Nanobody mutations against a macrophage migration inhibitory factor homolog

Target, a macrophage migration inhibitory factor homolog from Pentapetalae: MPCLYISTNINLDGVNIDPIFSQATTAVSTIIGKPEKFVMVILKGSVPISFEGNKEPAAYAEIVSMGGINSEVKRKLINTLGTILQSNLSIPRTRFFLKVFDTTVFRTKSKM

Starting nanobody binder, numbered sequentially along its chain: QVQLQESGGGLVQPGGSLRLSCAASGDISNILSIGWYRQSPGKQRELVATIISSGNRRHVYSVKGRFTISRENAKNAWYLQMNSLKPEDTGVYYCHAIFIGNGNSWGQGTQVTVSS

Here is the predicted structure of the unmutated complex.
Amino acid sequence: MPCLYISTNINLDGVNIDPIFSQATTAVSTIIGKPEKFVMVILKGSVPISFEGNKEPAAYAEIVSMGGINSEVKRKLINTLGTILQSNLSIPRTRFFLKVFDTTVFRTKSKM
Amino acid sequence: QVQLQESGGGLVQPGGSLRLSCAASGDISNILSIGWYRQSPGKQRELVATIISSGNRRHVYSVKGRFTISRENAKNAWYLQMNSLKPEDTGVYYCHAIFIGNGNSWGQGTQVTVSS
């Protein structure tokens, strides 16, 4: 089940965040190839973030998924989620970071 | 490049109706969402309604029950049906598209004026 965690320094009080949830859910579902009903999206606002020595608008996100991950998928995820955050929260694409975790082989020896 | 063109704006009395159209030209493959935004004089551009590729629609509280976003299935066109218009609905209305893996696009806008 894909889970998308987004942290941003944007104050979300009074912001219409429903479009972010719907756009992100459909984007993750389409790109990873999992039903929308299995996609979780978590959005945390007002998280202190420093990057390039300043506190301008920024976001950090993680996706955890059991399967459906390859380099093409990662590229589409960062591009599309970056566009969603830029369009809805005015966060520059250059200040958005995404880390993707594939948990398909969770029971391995942990020697990676 | 995708280009969006709005039409259907105009002058209407309070309580009246307008239907805005957004026509797309170019490659619209991988569309994620279409949104209608409006900008009143001296204010920031604000979301009015969205429709995502799955067909799910969202409307902001101030227009809920009065405005309906929709898509023409056989065409590269989206609509905003605006009923029970109020003076505070006056502004420039923009169509906005978000694409999977391919950025976003804005239309040029169409003026809506609600005045007695």

All structures and outcomes here come from computational prediction, with nothing measured in an assay.

1. The first candidate is L32→F/G101→L. Binder L32, in CDR1, rests against target Q23, T26, A27 and I84, while the backbone of G101, in CDR3, hydrogen-bonds to target T80. Predicted binding is far weaker, with no reliable placement of the nanobody. Either larger side chain could crowd the target's helices.

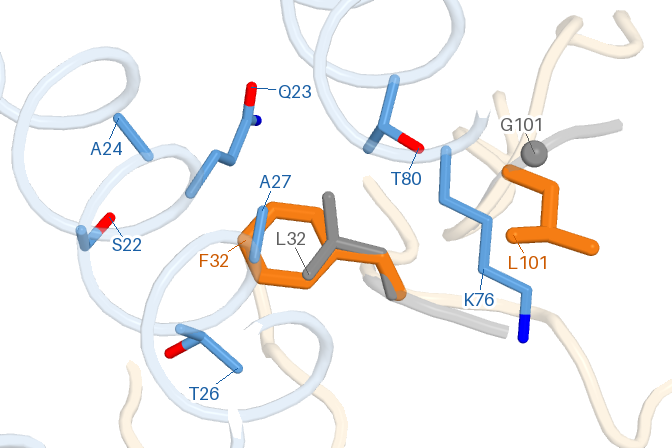
L32→F/G101→L overlaid on the parent pose near target T26, A27 and T80, with old side chains gray, new ones orange and target residues blue. These views use one predicted model apiece and draw its polar contacts as dashes; the text counts only contacts that most of the models share.

2. G101→Q/G103→F replaces two CDR3 glycines, the first bonded to target T80 and the second grazing target T83. The pair is predicted to be very harmful, and the modelled complex becomes uncertain. The loop may need glycine's small size or flexibility at one or both sites.

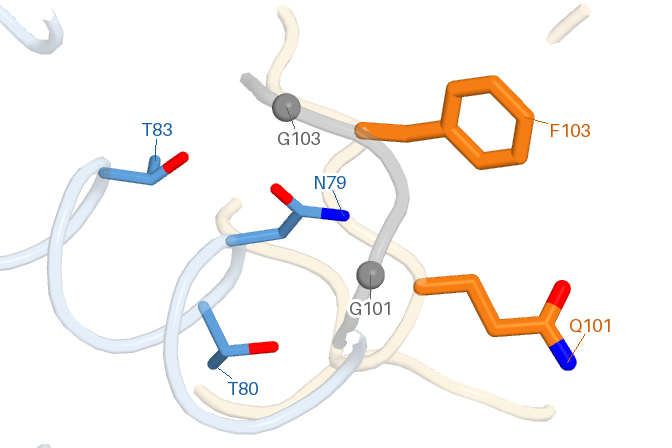
G101→Q/G103→F beside target N79, T80 and T83.

3. I98→P/F99→Y changes a CDR3 isoleucine that leans on target T83 and a neighbor that only brushes target T80. Predicted binding is much weaker, and no dependable pose emerges. Proline may distort the start of the loop, though the tyrosine could also contribute.

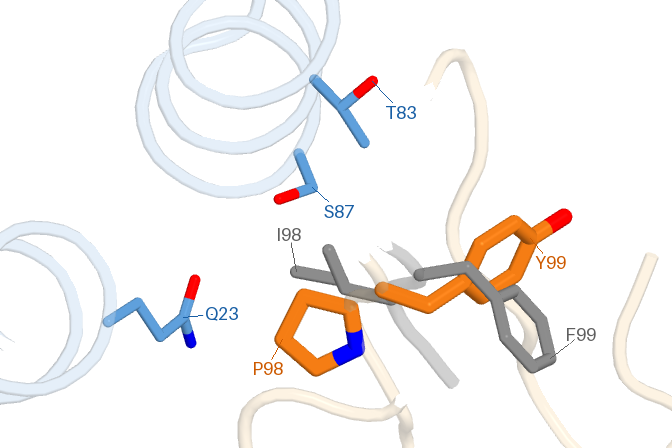
I98→P/F99→Y with target Q23, T83 and S87.

4. I98→Y changes only the isoleucine lying against target T83. This mutation is predicted to be very harmful. There are no trustworthy contacts to inspect, but a long aromatic side chain plausibly fits poorly where a compact aliphatic one meets the helix.

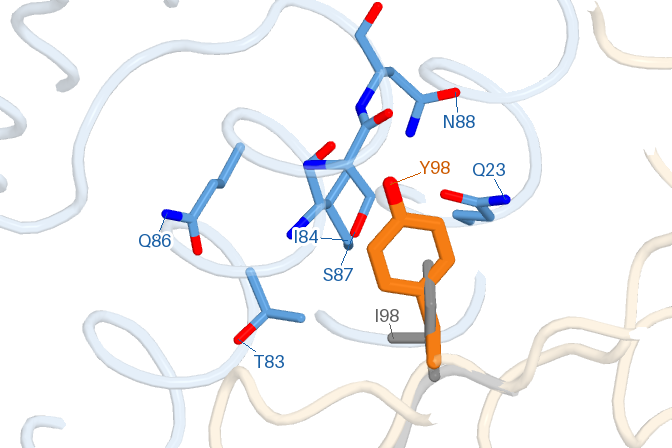
I98→Y overlaid on the parent pose near target T83, I84 and S87.

5. S33→R/G101→A alters the CDR1 serine touching target Q23 and the glycine bonded to target T80. Predicted binding is far weaker, and the binder's position is unresolved. Arginine may be too long, or even a methyl group at 101 may be too much.

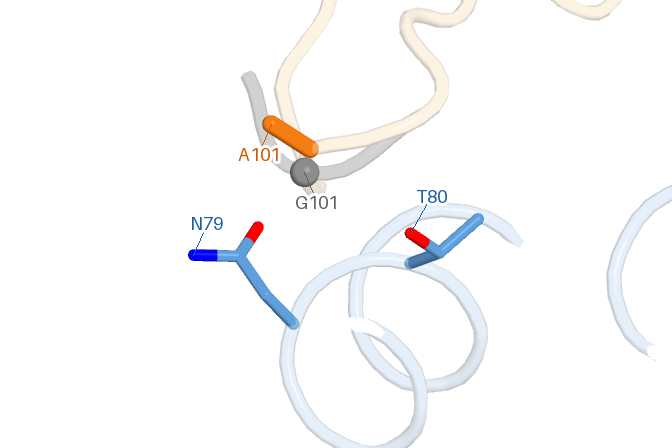
G101→A overlaid on the parent pose beside target N79 and T80.

6. S33→D/N56→K changes the serine against target Q23 and a CDR2 asparagine with no consistent target contact. The pair is predicted to be helpful, and this candidate becomes the parent sequence. D33 adds a hydrogen bond to Q23, while K56 remains without a steady partner. Elsewhere, binder I98 reaches target I84, and the backbones of G101 and N102 bond to target R75 and N79, respectively. The gain may reflect a better-seated interface, but neither mutation can be credited alone.

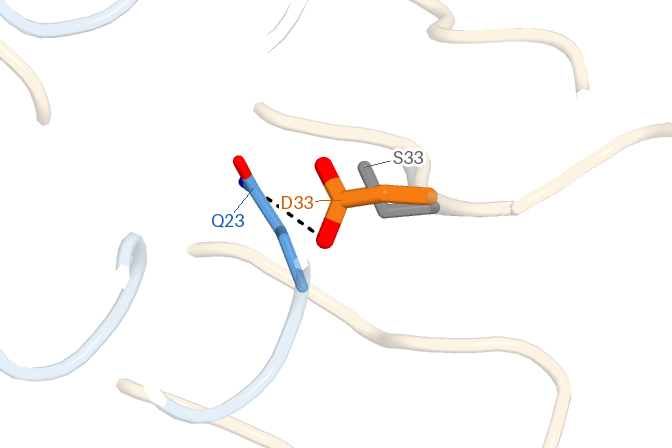
S33→D next to target Q23.

7. I52→T/F99→L replaces a CDR2 isoleucine lying on target S22, Q23 and T26, and a phenylalanine skimming target N79 and T80. Predicted binding is stronger, and both mutations carry forward. T52 keeps contact with S22 and T26, and L99 stays peripheral. Binder K56 now forms a salt bridge with target E36, and I100 reaches target K76. Threonine may suit its polar neighbors better, although its effect is not separated from the leucine's.

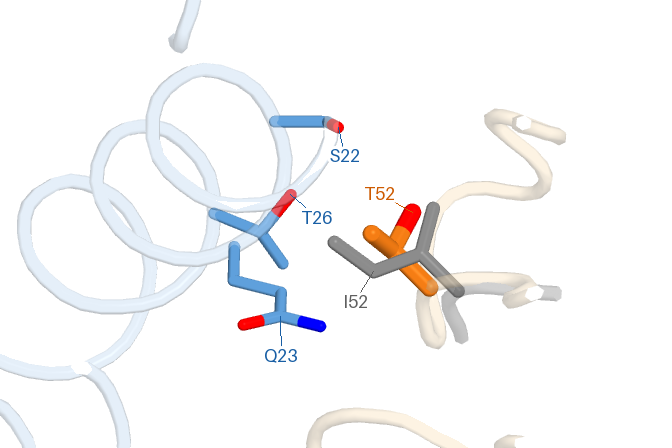
I52→T with target S22, Q23 and T26.

8. T50→H enlarges a CDR2 residue in faint contact with target P19 and Q23. It is predicted to be harmless but no real improvement, so the parent sequence keeps T50. Histidine settles against P19, suggesting that there is room for a ring but little to gain from it.

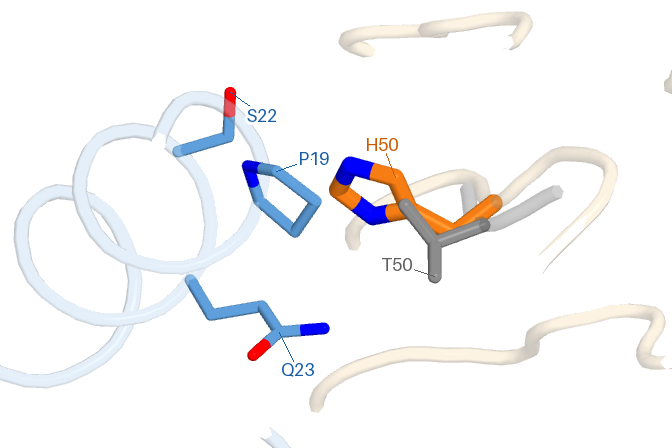
T50→H near target P19, S22 and Q23.

9. S54→R/G103→S changes a CDR2 serine that hydrogen-bonds to target T26 and E36, and a glycine whose backbone bonds to target N79. Predicted binding is weaker. R54 bonds to target S29 and T30 instead and lies against E36, while S103 loses the N79 bond. Binder G101 gains a backbone bond to target T83, but the K56 salt bridge and the I98 contact with target I84 disappear. The new bonds apparently do not repay the losses.

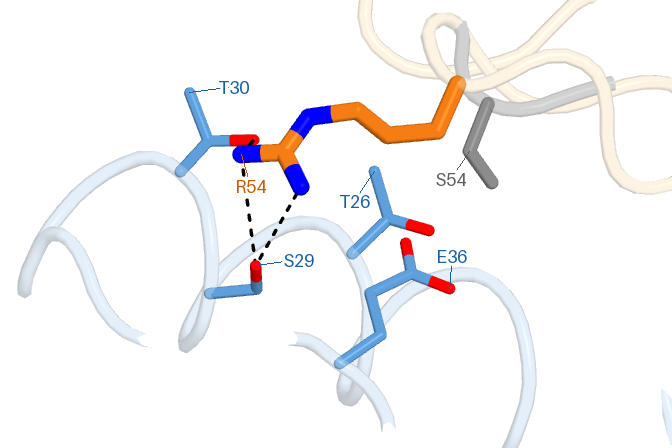
S54→R among target T26, S29, T30 and E36.

10. L32→P/R58→L replaces the leucine nestled against target T26, A27 and I84, and a CDR2 arginine lying along target D18 and P19. The pair is predicted to be very harmful, leaving no credible pose. Proline could bend CDR1 and remove hydrophobic packing, though position 58 may share the blame.

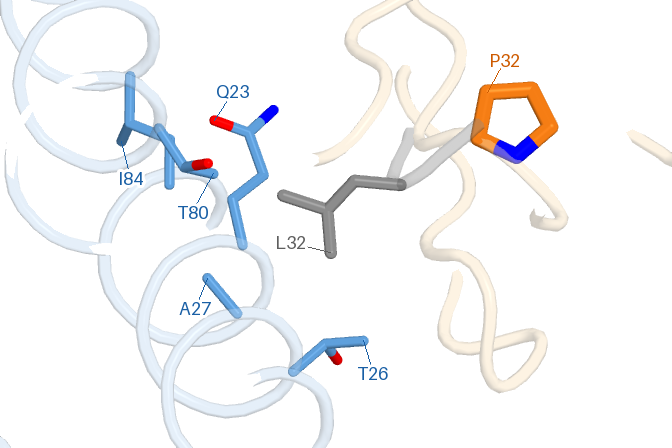
L32→P overlaid on the parent pose near target T26, A27 and I84.

11. T52→S/N104→S shortens the threonine on target S22 and T26 and the CDR3 asparagine on target T83. Predicted binding is much weaker. Both serines hardly reach those partners, and binder S54 loses its hydrogen bond to T26. Serine is probably too small to maintain packing at one or both positions.

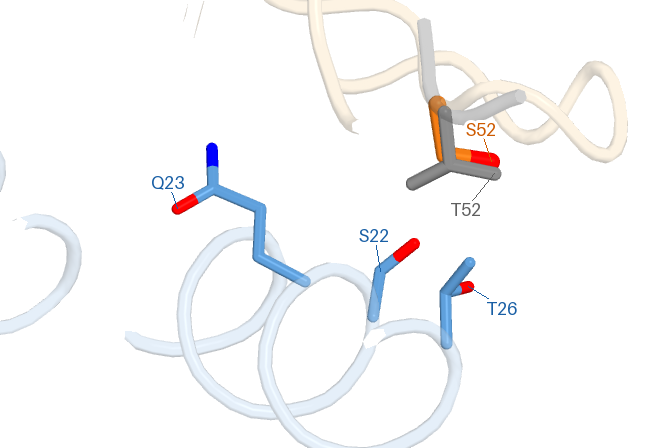
T52→S beside target S22, Q23 and T26.

12. L99→Y changes a CDR3 residue that only grazes target T80. The mutation is predicted to be harmful. Tyrosine makes the same marginal contact, so the contacts do not explain the loss.

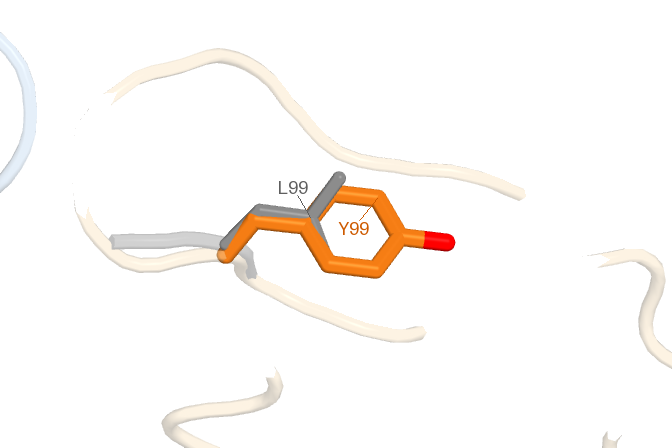
L99→Y, with no target residue close enough to be drawn.

13. L32→G/T50→S removes the side chain against target T26, A27 and I84 and trims one that brushes target P19 and Q23. Predicted binding is far weaker, and the nanobody cannot be placed reliably. Losing the leucine's packing seems the likelier cause, though neither mutation is tested alone.

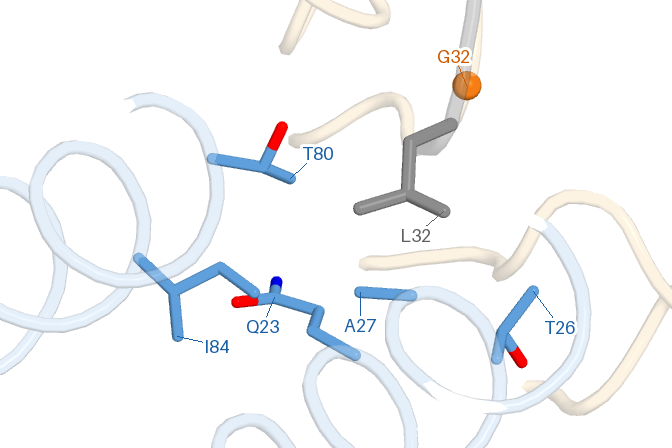
L32→G overlaid on the parent pose with target T26, A27 and I84.

14. R58→D reverses the charge of the residue lying along target D18 and P19. Predicted binding is stronger, and D58 joins the parent sequence. It keeps both contacts and adds a hydrogen bond to target S22. That bond and the shorter side chain may outweigh two apparent costs: a negative charge close to D18 and the loss of binder K56's salt bridge with target E36.

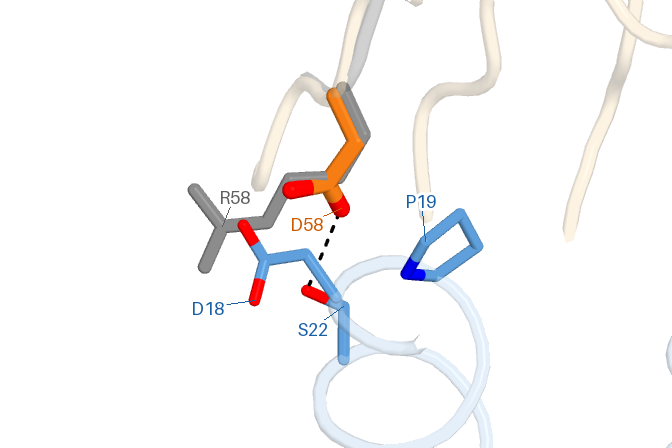
R58→D beside target D18, P19 and S22.

15. I100→Y replaces the CDR3 isoleucine set against target T30, I31 and K76. It is predicted to be very harmful, with no convincing pose. This spot between helices probably lacks room for a rigid ring with a polar tip.

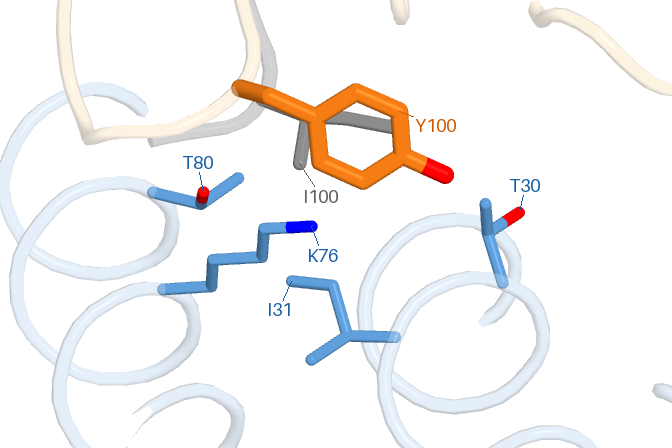
I100→Y overlaid on the parent pose near target T30, I31 and K76.

16. G101→E/N104→D puts acids in place of the glycine bonded to target T80 and the asparagine resting on target T83. Predicted binding is much weaker, even though E101 forms salt bridges with target R75 and K76 and D104 stays on T83. Binder I100 takes over the backbone bond to T80, I98 meets target Q23, and L32 loses target I84. The charge pairs may come at the price of a shifted, poorer fit.

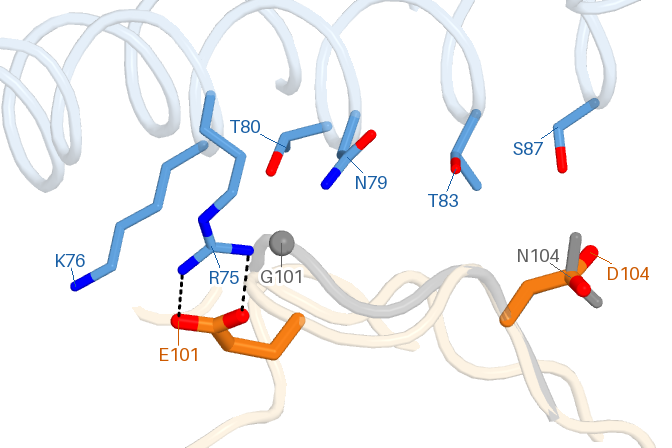
G101→E/N104→D with target R75, K76, T80 and T83.

17. L32→Y/I100→Q changes the leucine on target T26, A27 and I84 and the isoleucine on target T30, I31 and K76. The pair is predicted to be very harmful, and no reliable complex results. Added bulk at 32, added polarity at 100, or both could spoil the hydrophobic packing.

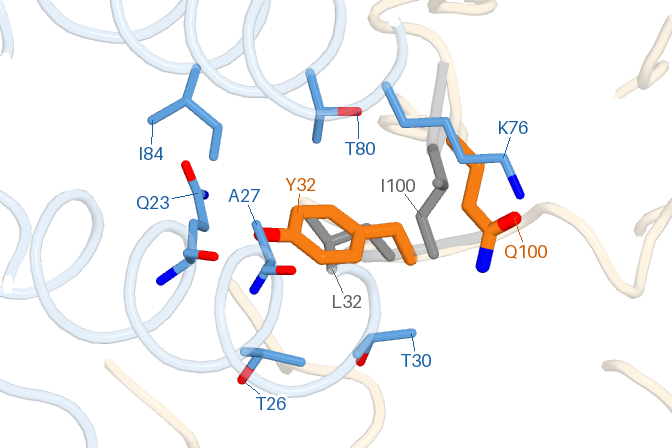
L32→Y/I100→Q overlaid on the parent pose near target A27, T30, K76 and I84.

18. D33→S/N104→D changes the aspartate hydrogen-bonded to target Q23 and the asparagine against target T83. The pair is predicted to be helpful, and both mutations are kept. S33 preserves the Q23 bond, while D104 holds T83 and adds a salt bridge with target R93. The backbones of binder N102 and G103 also gain bonds to target N79. The salt bridge is a plausible but unisolated cause, and the result points toward E101 as the trouble in candidate 16.

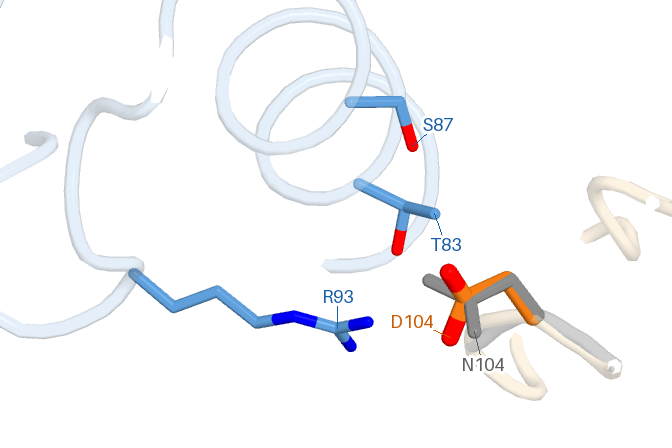
N104→D near target T83, S87 and R93.

19. S54→K/I98→T replaces the serine bonded to target T26 and E36 and the isoleucine covering target T83 and I84. Predicted binding is weaker. K54 touches E36 without either hydrogen bond, T98 keeps only T83, and binder I100 loses target T30. Lost polar bonds and thinner packing may both contribute.

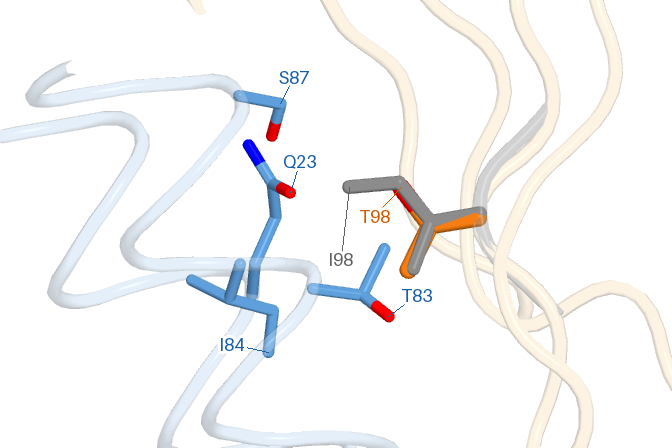
I98→T with target Q23, T83, I84 and S87.

The best design is candidate 18, which carries I52→T/N56→K/R58→D/F99→L/N104→D, with position 33 back to serine. Its modelled interface is confident, and its predicted binding is far stronger than that of the starting nanobody.

Final sequence: QVQLQESGGGLVQPGGSLRLSCAASGDISNILSIGWYRQSPGKQRELVATITSSGKRDHVYSVKGRFTISRENAKNAWYLQMNSLKPEDTGVYYCHAILIGNGDSWGQGTQVTVSS

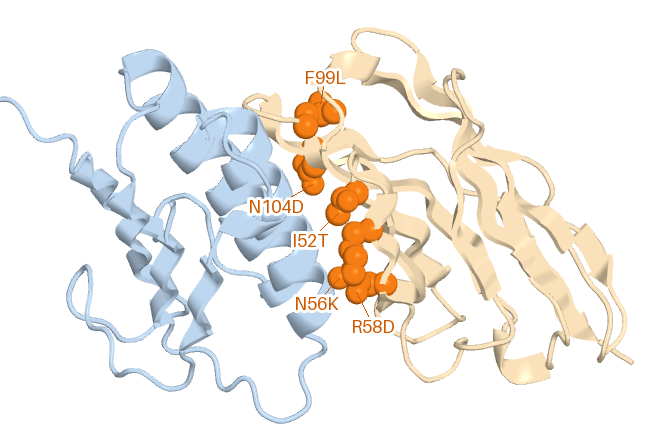
The whole final complex, with the target pale blue, the binder pale orange and side chains that differ from the start as orange spheres.

Against this target, the predictions favor medium-sized aliphatic side chains on the helices: binder L32 on target T26, A27 and I84, binder I98 on target T83 and I84, and binder I100 on target T30, I31 and K76. They also favor glycine at binder 101 and 103, where the CDR3 backbone bonds to target T80 and N79.

Around this core, short polar side chains fare best. Binder S33 bonds to target Q23, T52 rests on target S22, Q23 and T26, and S54 bonds to target T26 and E36. Aspartate is favored at binder 58, bonding to target S22, and appears to suit 104, within reach of target R93.

The predictions argue against tyrosine at binder 98, 99 or 100. On the less direct evidence of paired mutations, they also disfavor replacing L32 or either glycine, shrinking 52 and 104 to serine, and placing long basic residues at 54. A new salt bridge is not enough to improve predicted binding when the core packing slips.